Mutating a nanobody against an ACT domain-containing protein

The target is an ACT domain-containing protein from Paraburkholderia.

Target sequence: MLQSTATPATVAPRGLRSPASSAPSAPVRVPLVTLDVTVPGTSSTTGRRALQAALGKNLRLYVVTIDKRNERITFRVEVISRTLDEVIGALARALDRAILGRAVESVIRQPRDFSLGR

Starting nanobody, numbered sequentially along its chain: QVQLVESGGGLVQPGRSLRLSCAASGYAFSSIGMAWYRQAPGKQRELVASINGGGGTIYADSVKGRFTISRDNGKNTVYLQMNSLKPEDTAVYYCNVANSGYWGQGTQVTVSS

A model of the two together, with the target as the first chain:
């Protein structure tokens, strides 16, 4: 019960055969970065658009405060599948007159099929 | 080779000011962002301030209103003006080309009575 050679002559059955079917994938561990970002303005729509342009679409935003006197909006920003350094770099390239709160990097589990927004 | 040279650190009393400089050489960086980070003993490195190629700035909340980042593209130099220094500002300050692995050697800032 040893060798059969159809196309690659060798023991392809020895471990080079991969089933064509895919099993349900285990969740993957992805980074989550959370920080508060304060930007100029009083329009949450404009602020959301700026942050989405900077960080992409794997982004959750929550308005924390709108300070109309000083014309500032603070968002709580959650970004998946990017590291802390990547998030800070993207904000630094894209924003002006922004204030960053303390950032926290953590890890979450995400089903593999739902990582399409990368 | 890109080289980054920080200078201007020192020992100062609370409430005083310092100005840090970071001179970049090797490549033209006029369109590239530059940043200051700091690291206190036992803590992770944190962003202090950044300035992008268009002049847009970001500050950490802990330094807002006290620190000012600026750049002189003609000299490929970035500055950090640090006013109203507090003991909590004690750290090694590093200059960084944004989104790169290039860091300076760091300059020590100590704020102590």
């Amino acid at each position: 019960m040893l060798q059969s050679t159809a196309t690659p002559a060798t023991v392809a059955p020895r471990g080079l055969r991969s089933p064509a079917s895919s099993a349900p994938s285990a969740p993957v561990r992805v980074p989550l970065v959370t920080l508060d970002v304060t930007v100029p303005g009083t329009s949450s729509t404009t602020g959301r658009r700026a942050l989405q342009a900077a960080l992409g679409k794997n982004l959750r935003l929550y308005v924390v405060t709108i300070d109309k006197r000083n014309e500032r909006i603070t968002f709580r920003v959650e970004v998946i599948s990017r590291t802390l350094d990547e998030v800070i770099g993207a904000l630094a390239r894209a924003l002006d007159r922004a204030i960053l709160g303390r950032a926290v990097e953590s890890v979450i589990r995400q089903p593999r099929d739902f990582s399409l927004g990368r | 080779q890109v080289q980054l040279v920080e200078s201007g650190g020192g020992l100062v009393q609370p409430g005083r000011s310092l100005r840090l400089s970071c001179a970049a050489s090797g490549y033209a960086f006029s369109s590239i962002g530059m940043a200051w980070y700091r690291q206190a003993p036992g803590k992770q490195r944190e962003l202090v301030a950044s300035i992008n190629g268009g002049g847009g700035t970001i500050y950490a909340d802990s330094v807002k209103g006290r620190f000012t980042i600026s750049r002189d593209n003609g000299k490929n130099t970035v500055y950090l003006q640090m006013n109203s220094l507090k003991p909590e500002d004690t750290a090694v300050y590093y200059c960084n080309v944004a989104n790169s692995g290039y860091w300076g050697q760091g300059t020590q800032v100590t704020v102590s009575s």

All structures here are computed, and each effect on binding is a prediction drawn from the modelled interface, not a measurement.

Does G56R make this binder stickier to the target than the reference, the best design so far (here, the starting nanobody)?

Prediction: No, far less sticky. The binder's Gly56, in CDR2, only grazes Leu95 and Asp96 in a target loop. Arginine might seem a natural partner for that aspartate, but the mutant has no reliably modelled pose. The position may need glycine's small size or backbone freedom.

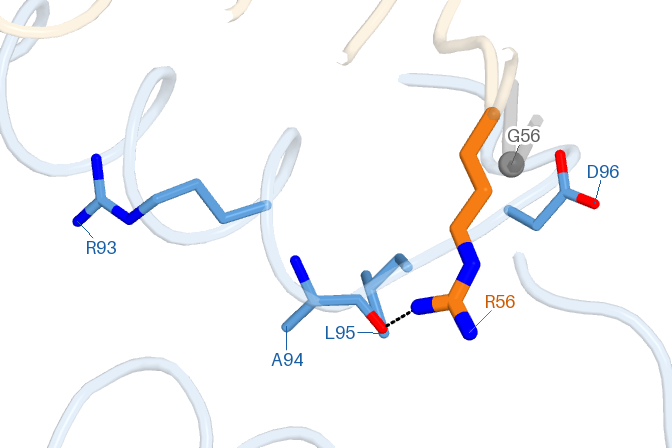
G56R near target residues Arg93 to Asp96, with the old side chain in gray, the new one in orange and the target's residues in blue. Each close-up shows one of several predicted models, with close polar atoms joined by dashes; the text counts only contacts that most of the models share.

True or false: with N52K, the binder is no longer expected to bind the target as well as the reference.

Prediction: True, it binds far less well. The binder's Asn52, in CDR2, hydrogen-bonds to the backbone of the target's helical residues Ala92 and Arg93. With lysine, no convincing complex emerges. A short amide probably meets that backbone at a distance that a long, charged side chain cannot match.

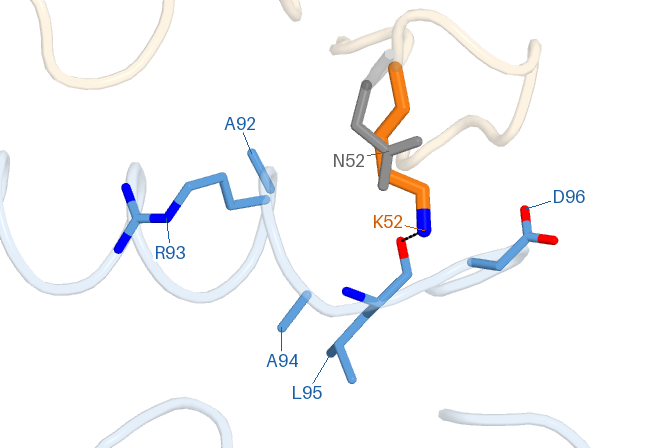
N52K beside target residues Ala92 to Asp96.

Weaker or stronger: the binder with N52E?

Prediction: Much weaker. Glutamate also leaves the pose uncertain. It is longer than asparagine and cannot donate a hydrogen bond to a backbone carbonyl. Since either charge fares badly at binder position 52, the compact, neutral amide seems to be what matters.

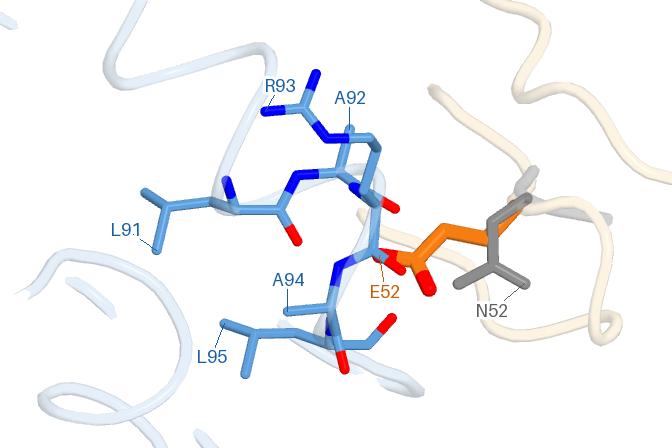
N52E laid onto the earlier design's pose, near target residues Leu91 to Leu95.

Does T57I make the binder stickier?

Prediction: No, much less sticky. The binder's Thr57, in CDR2, makes backbone hydrogen bonds with the target's Asp96, Arg97 and Ala98, where a loop runs into a strand. Isoleucine keeps the same backbone atoms, yet the complex cannot be placed with confidence. A larger, greasy side chain may sit poorly beside this charged loop.

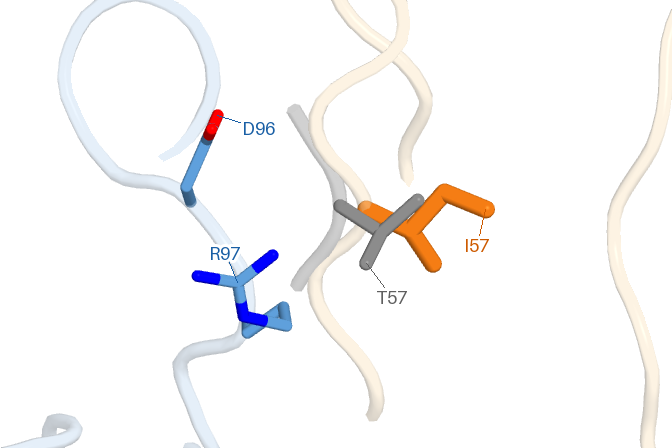
T57I beside the target's Asp96 and Arg97.

True or false: with N99S, the binder's predicted hold on the target falls below that of the reference.

Prediction: True, far below. The binder's Asn99, in CDR3, hydrogen-bonds to Arg93 on the target helix. The serine mutant has no dependable pose. Serine is polar too, but may be too short to take the amide's place.

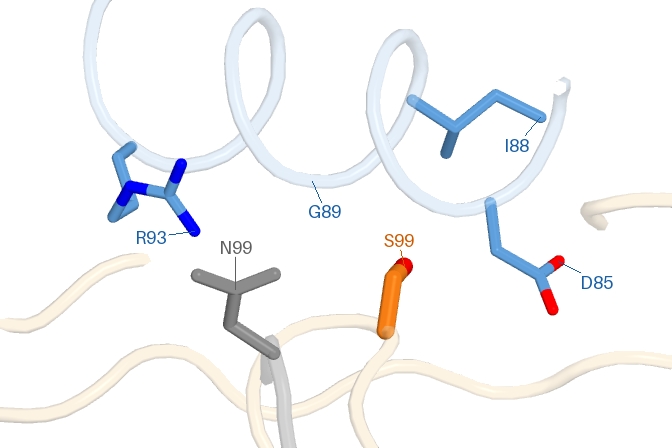
N99S with the target's Asp85, Ile88, Gly89 and Arg93.

Weaker or stronger: the binder with N99E?

Prediction: Weaker. Glutamate could in principle form a salt bridge with the target's Arg93, but it makes no lasting contact at all. The binder's Ile58 also loses its packing against the target's Leu91. Asparagine's particular length and shape appear to count for more than a complementary charge, and the reference remains the starting design.

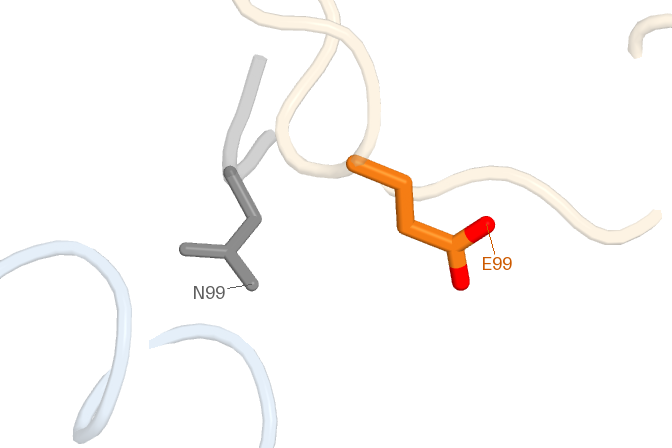
N99E, with the old binder laid onto the new pose and no target residue close enough to be drawn.

Does G53D make the binder stickier?

Prediction: Yes, stickier. Neither glycine nor aspartate at this CDR2 position keeps a steady contact with the target, so the contacts do not explain the gain. An effect on the shape of the binder's loop is possible, but only a guess. G53D is carried forward in the new reference.

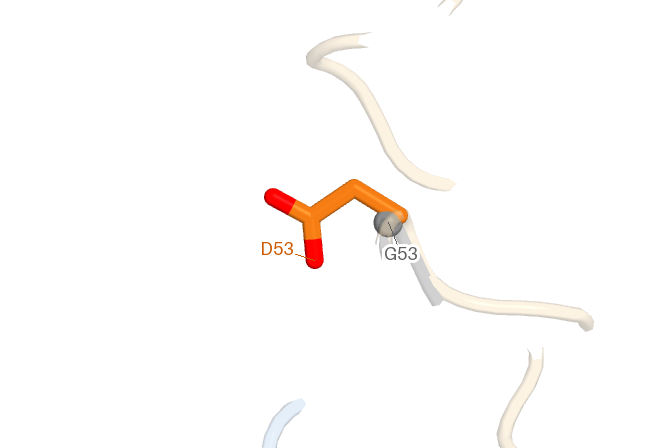
G53D, with no target residue close enough to be drawn.

True or false: adding G56L leaves the binder with poorer predicted binding than the reference.

Prediction: True, much poorer. Replacing the binder's Gly56 with leucine turns a light touch on the target's Leu95 and Asp96 into an unresolved pose. Leucine is uncharged, so the similar result with arginine is unlikely to come from charge alone.

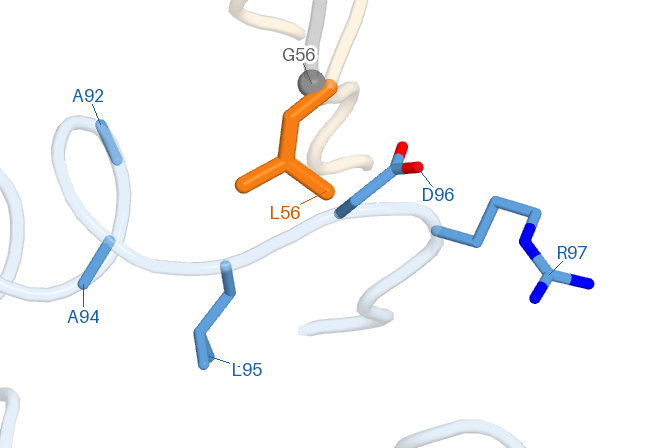
G56L laid onto the earlier design's pose, near the target's Ala92 and Ala94 to Arg97.

Weaker or stronger: the binder with G56K?

Prediction: Much weaker. Lysine does pack against the target's Asp96, which glycine only brushes, but the binder's neighboring Thr57 loses its backbone hydrogen bond with the target's Ala98. Together with the arginine and leucine results, this suggests that a large side chain at position 56 disturbs the alignment of the two backbones.

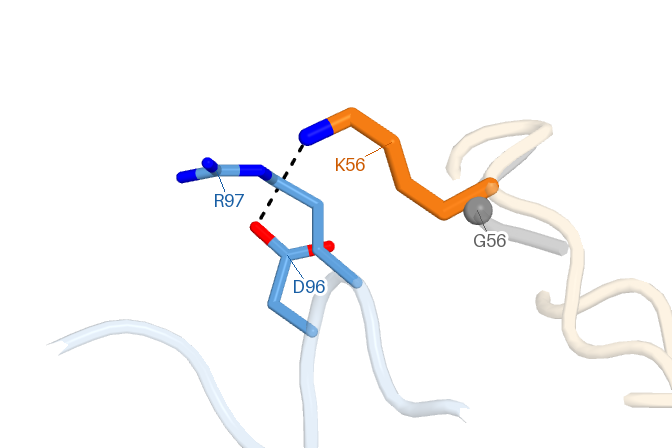
G56K near the target's Asp96 and Arg97, with the old binder laid onto the new pose.

Does I58L make the binder stickier?

Prediction: Yes, stickier. The binder's Ile58, in CDR2, rests on a hydrophobic patch spanning the target's helix, loop and strand: Leu91, Ala92, Leu95, Ala98 and Leu100. Leucine gives up the contact with Leu95 and keeps the rest. It has the same volume but branches farther from the backbone, so the gain plausibly comes from a better fit. The reference becomes G53D+I58L.

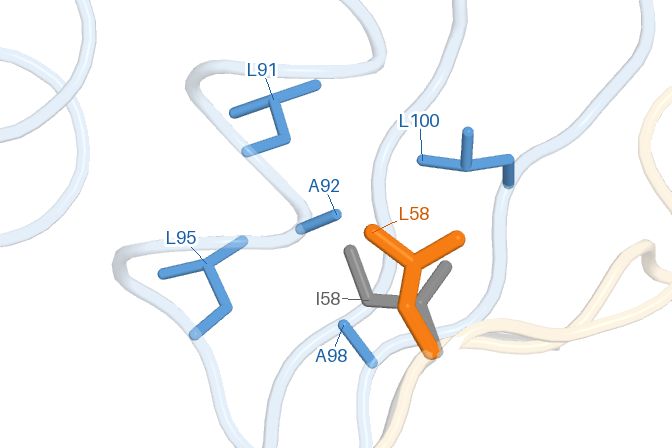
I58L among the target's Leu91, Ala92, Leu95, Ala98 and Leu100.

True or false: with T57K, the binder is no longer expected to match the reference.

Prediction: True, it binds far less well. The backbone bonds from the binder's Thr57 to the target's Asp96, Arg97 and Ala98 give way to an uncertain pose. Lysine's charge may be unwelcome near Arg97, though isoleucine's similar result hints that bulk is a shared problem.

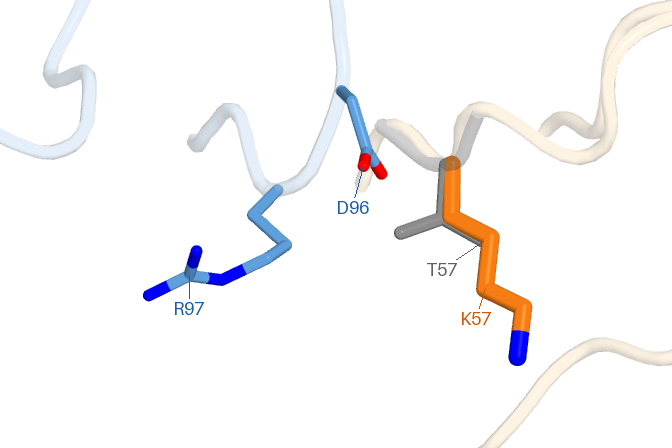
T57K laid onto the earlier design's pose, beside the target's Asp96 and Arg97.

Weaker or stronger: the binder with A98I?

Prediction: Stronger. The binder's Ala98, in CDR3, has no persistent contact with the target. Isoleucine reaches Gly89 and Ala92 on the target helix, and the binder's Asn99 now packs against Gly89 as well. These small target residues likely leave a shallow surface that a larger hydrophobic side chain can cover. The reference becomes G53D+I58L+A98I.

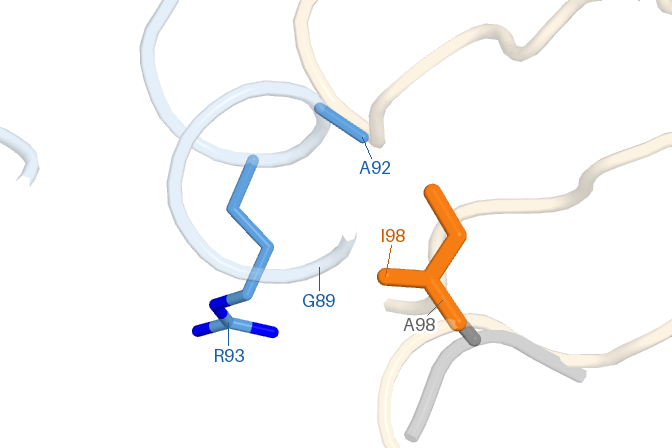
A98I facing the target's Gly89, Ala92 and Arg93.

Does L58K make the binder stickier?

Prediction: No, far less sticky. The binder's Leu58 nestles among the target's Leu91, Ala92, Ala98 and Leu100, whereas the lysine mutant finds no trustworthy pose. Burying a charge among nonpolar side chains is costly, which probably accounts for the drop.

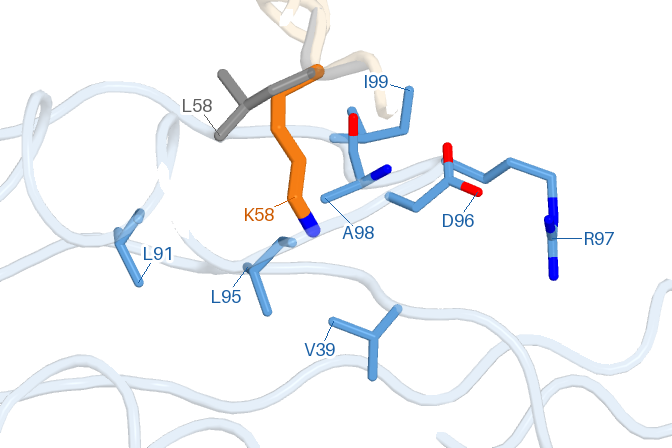
L58K laid onto the earlier design's pose, with the target's Val39, Leu91 and Leu95 to Ile99.

True or false: with T57N, predicted binding drops below that of the reference.

Prediction: False; it binds about as well. Asparagine at binder position 57 preserves threonine's backbone hydrogen bonds with the target's Asp96, Arg97 and Ala98. Set against isoleucine and lysine, this suggests that a small, neutral, polar side chain lets the backbones pair. With no clear gain, the reference keeps Thr57.

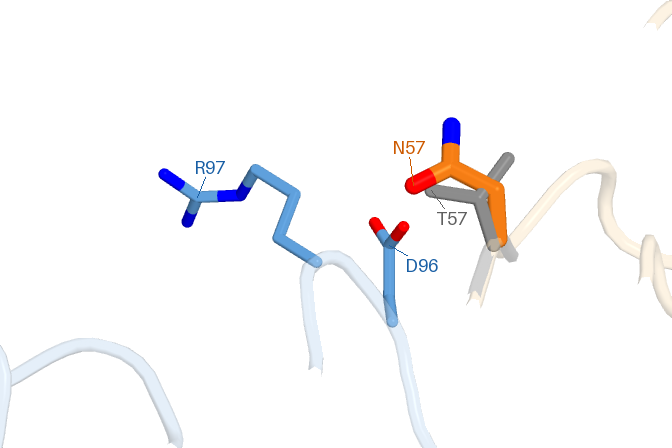
T57N beside the target's Asp96 and Arg97.

Weaker or stronger: the binder with L58S?

Prediction: Much weaker. With serine in place of the binder's Leu58, the modelled complex is again unreliable. A small polar group would leave the target's hydrophobic patch around Leu91 and Leu100 largely uncovered, so merely avoiding a charge seems not to be enough.

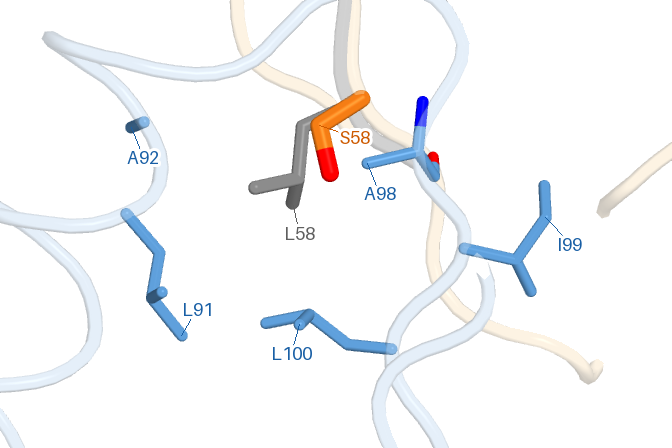
L58S laid onto the earlier design's pose, with the target's Leu91, Ala92, Ala98, Ile99 and Leu100.

Does S50N make the binder stickier?

Prediction: No, much less sticky. The binder's Ser50, in CDR2, just skims the target's Ala92. Asparagine packs against that residue, but the binder's Ile98 loses its own contact with Ala92, and its Asn99 comes away from the target's Gly89. The larger side chain seems to crowd CDR3 off the helix.

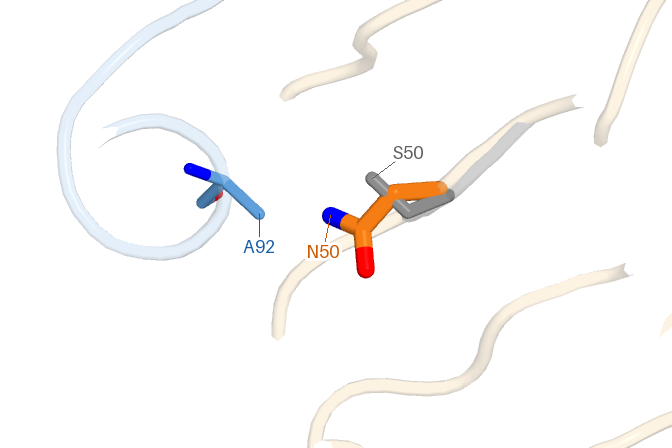
S50N next to the target's Ala92, with the old binder laid onto the new pose.

True or false: with Y59F, the binder is expected to hold the target less well than the reference does.

Prediction: False; it holds about as well. The binder's Tyr59, in CDR2, pairs backbone to backbone with Ala98 and Leu100 of the target strand, and phenylalanine does the same. The tyrosine hydroxyl appears dispensable, but this step brings no clear gain and Tyr59 stays.

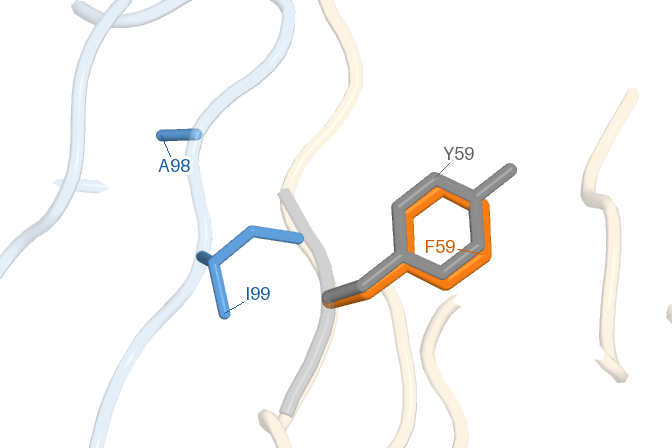
Y59F alongside the target's Ala98 and Ile99.

Weaker or stronger: the binder with L58F?

Prediction: Much weaker. Phenylalanine at binder position 58 keeps contact with the target's Ala92 but loses Leu91, Ala98 and Leu100. The pose shifts, and the binder's framework residue Leu47 meets the target's Leu100 instead. The rigid ring is hydrophobic but probably too large for the space that leucine fills.

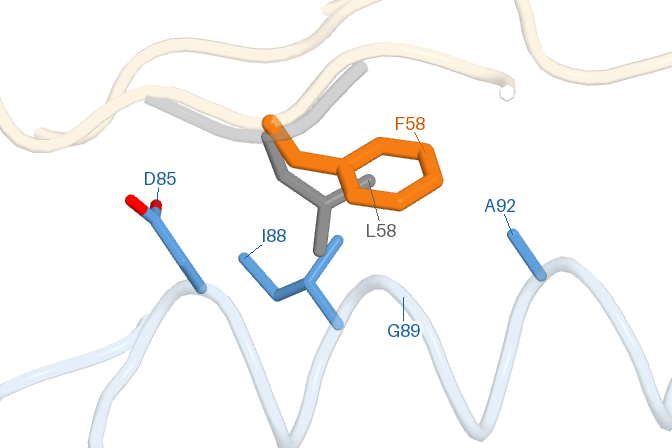
L58F with the target's Asp85, Ile88, Gly89 and Ala92, the old binder laid onto the new pose.

Does G55R make the binder stickier?

Prediction: No, about equally sticky. Glycine and arginine at this CDR2 position both make only glancing contact with the target's Asp96, and no salt bridge appears. Position 55 seems to have room for a side chain that position 56 lacks. The mutation is not carried forward.

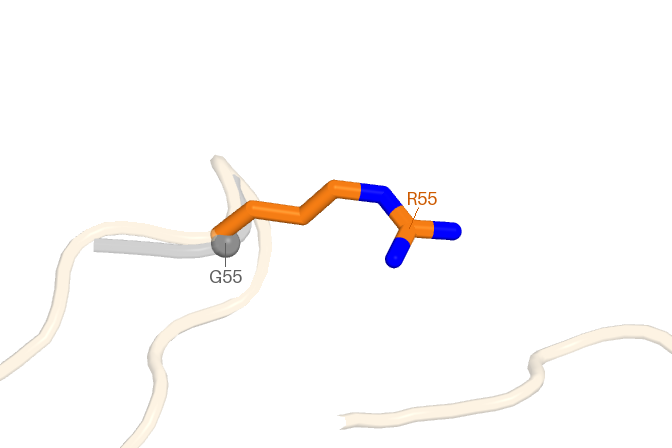
G55R, with no target residue close enough to be drawn.

The best design overall is G53D+I58L+A98I, which has a confidently modelled interface and is predicted to bind far better than the starting nanobody.

Final sequence: QVQLVESGGGLVQPGRSLRLSCAASGYAFSSIGMAWYRQAPGKQRELVASINDGGGTLYADSVKGRFTISRDNGKNTVYLQMNSLKPEDTAVYYCNVINSGYWGQGTQVTVSS

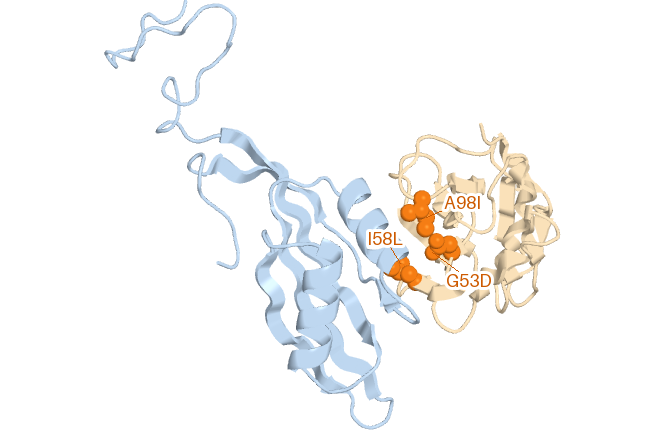
The whole final complex, with the target in pale blue, the binder in pale orange and the side chains that differ from the start as orange spheres.

The predictions favor a binder that covers the target's helix, loop and strand from Ile88 to Leu100. At the center, binder position 58 needs a medium-sized aliphatic side chain for the patch formed by the target's Leu91, Ala92, Ala98 and Leu100. Leucine does best, ahead of isoleucine, while the charged, small polar and aromatic replacements tried all fare far worse.

Along the target's loop and strand, the modelled interface relies on backbone hydrogen bonds from binder positions 57, 59 and 61. Threonine or asparagine suits position 57, unlike isoleucine or lysine, and tyrosine or phenylalanine suits position 59. The binder's framework residues Asp61 and Lys64 rest on the target's Ile99, and its Leu47 on the target's Ile88, though none of these is tested by mutation.

On the target helix, the predictions favor isoleucine at binder position 98, over Gly89 and Ala92, and asparagine at positions 52 and 99. In the final model, the binder's Asn52 bonds to the backbone of the target's Ala92, Arg93 and Leu95, while its Asn99 packs on the target's Gly89 and no longer shows the hydrogen bond to Arg93. Aspartate is favored at binder position 53, for reasons the contacts do not reveal.

The predictions argue against enlarging the binder's Ser50 or Gly56, where a new contact can cost existing ones, and against adding a charge just because the target has an opposite one nearby.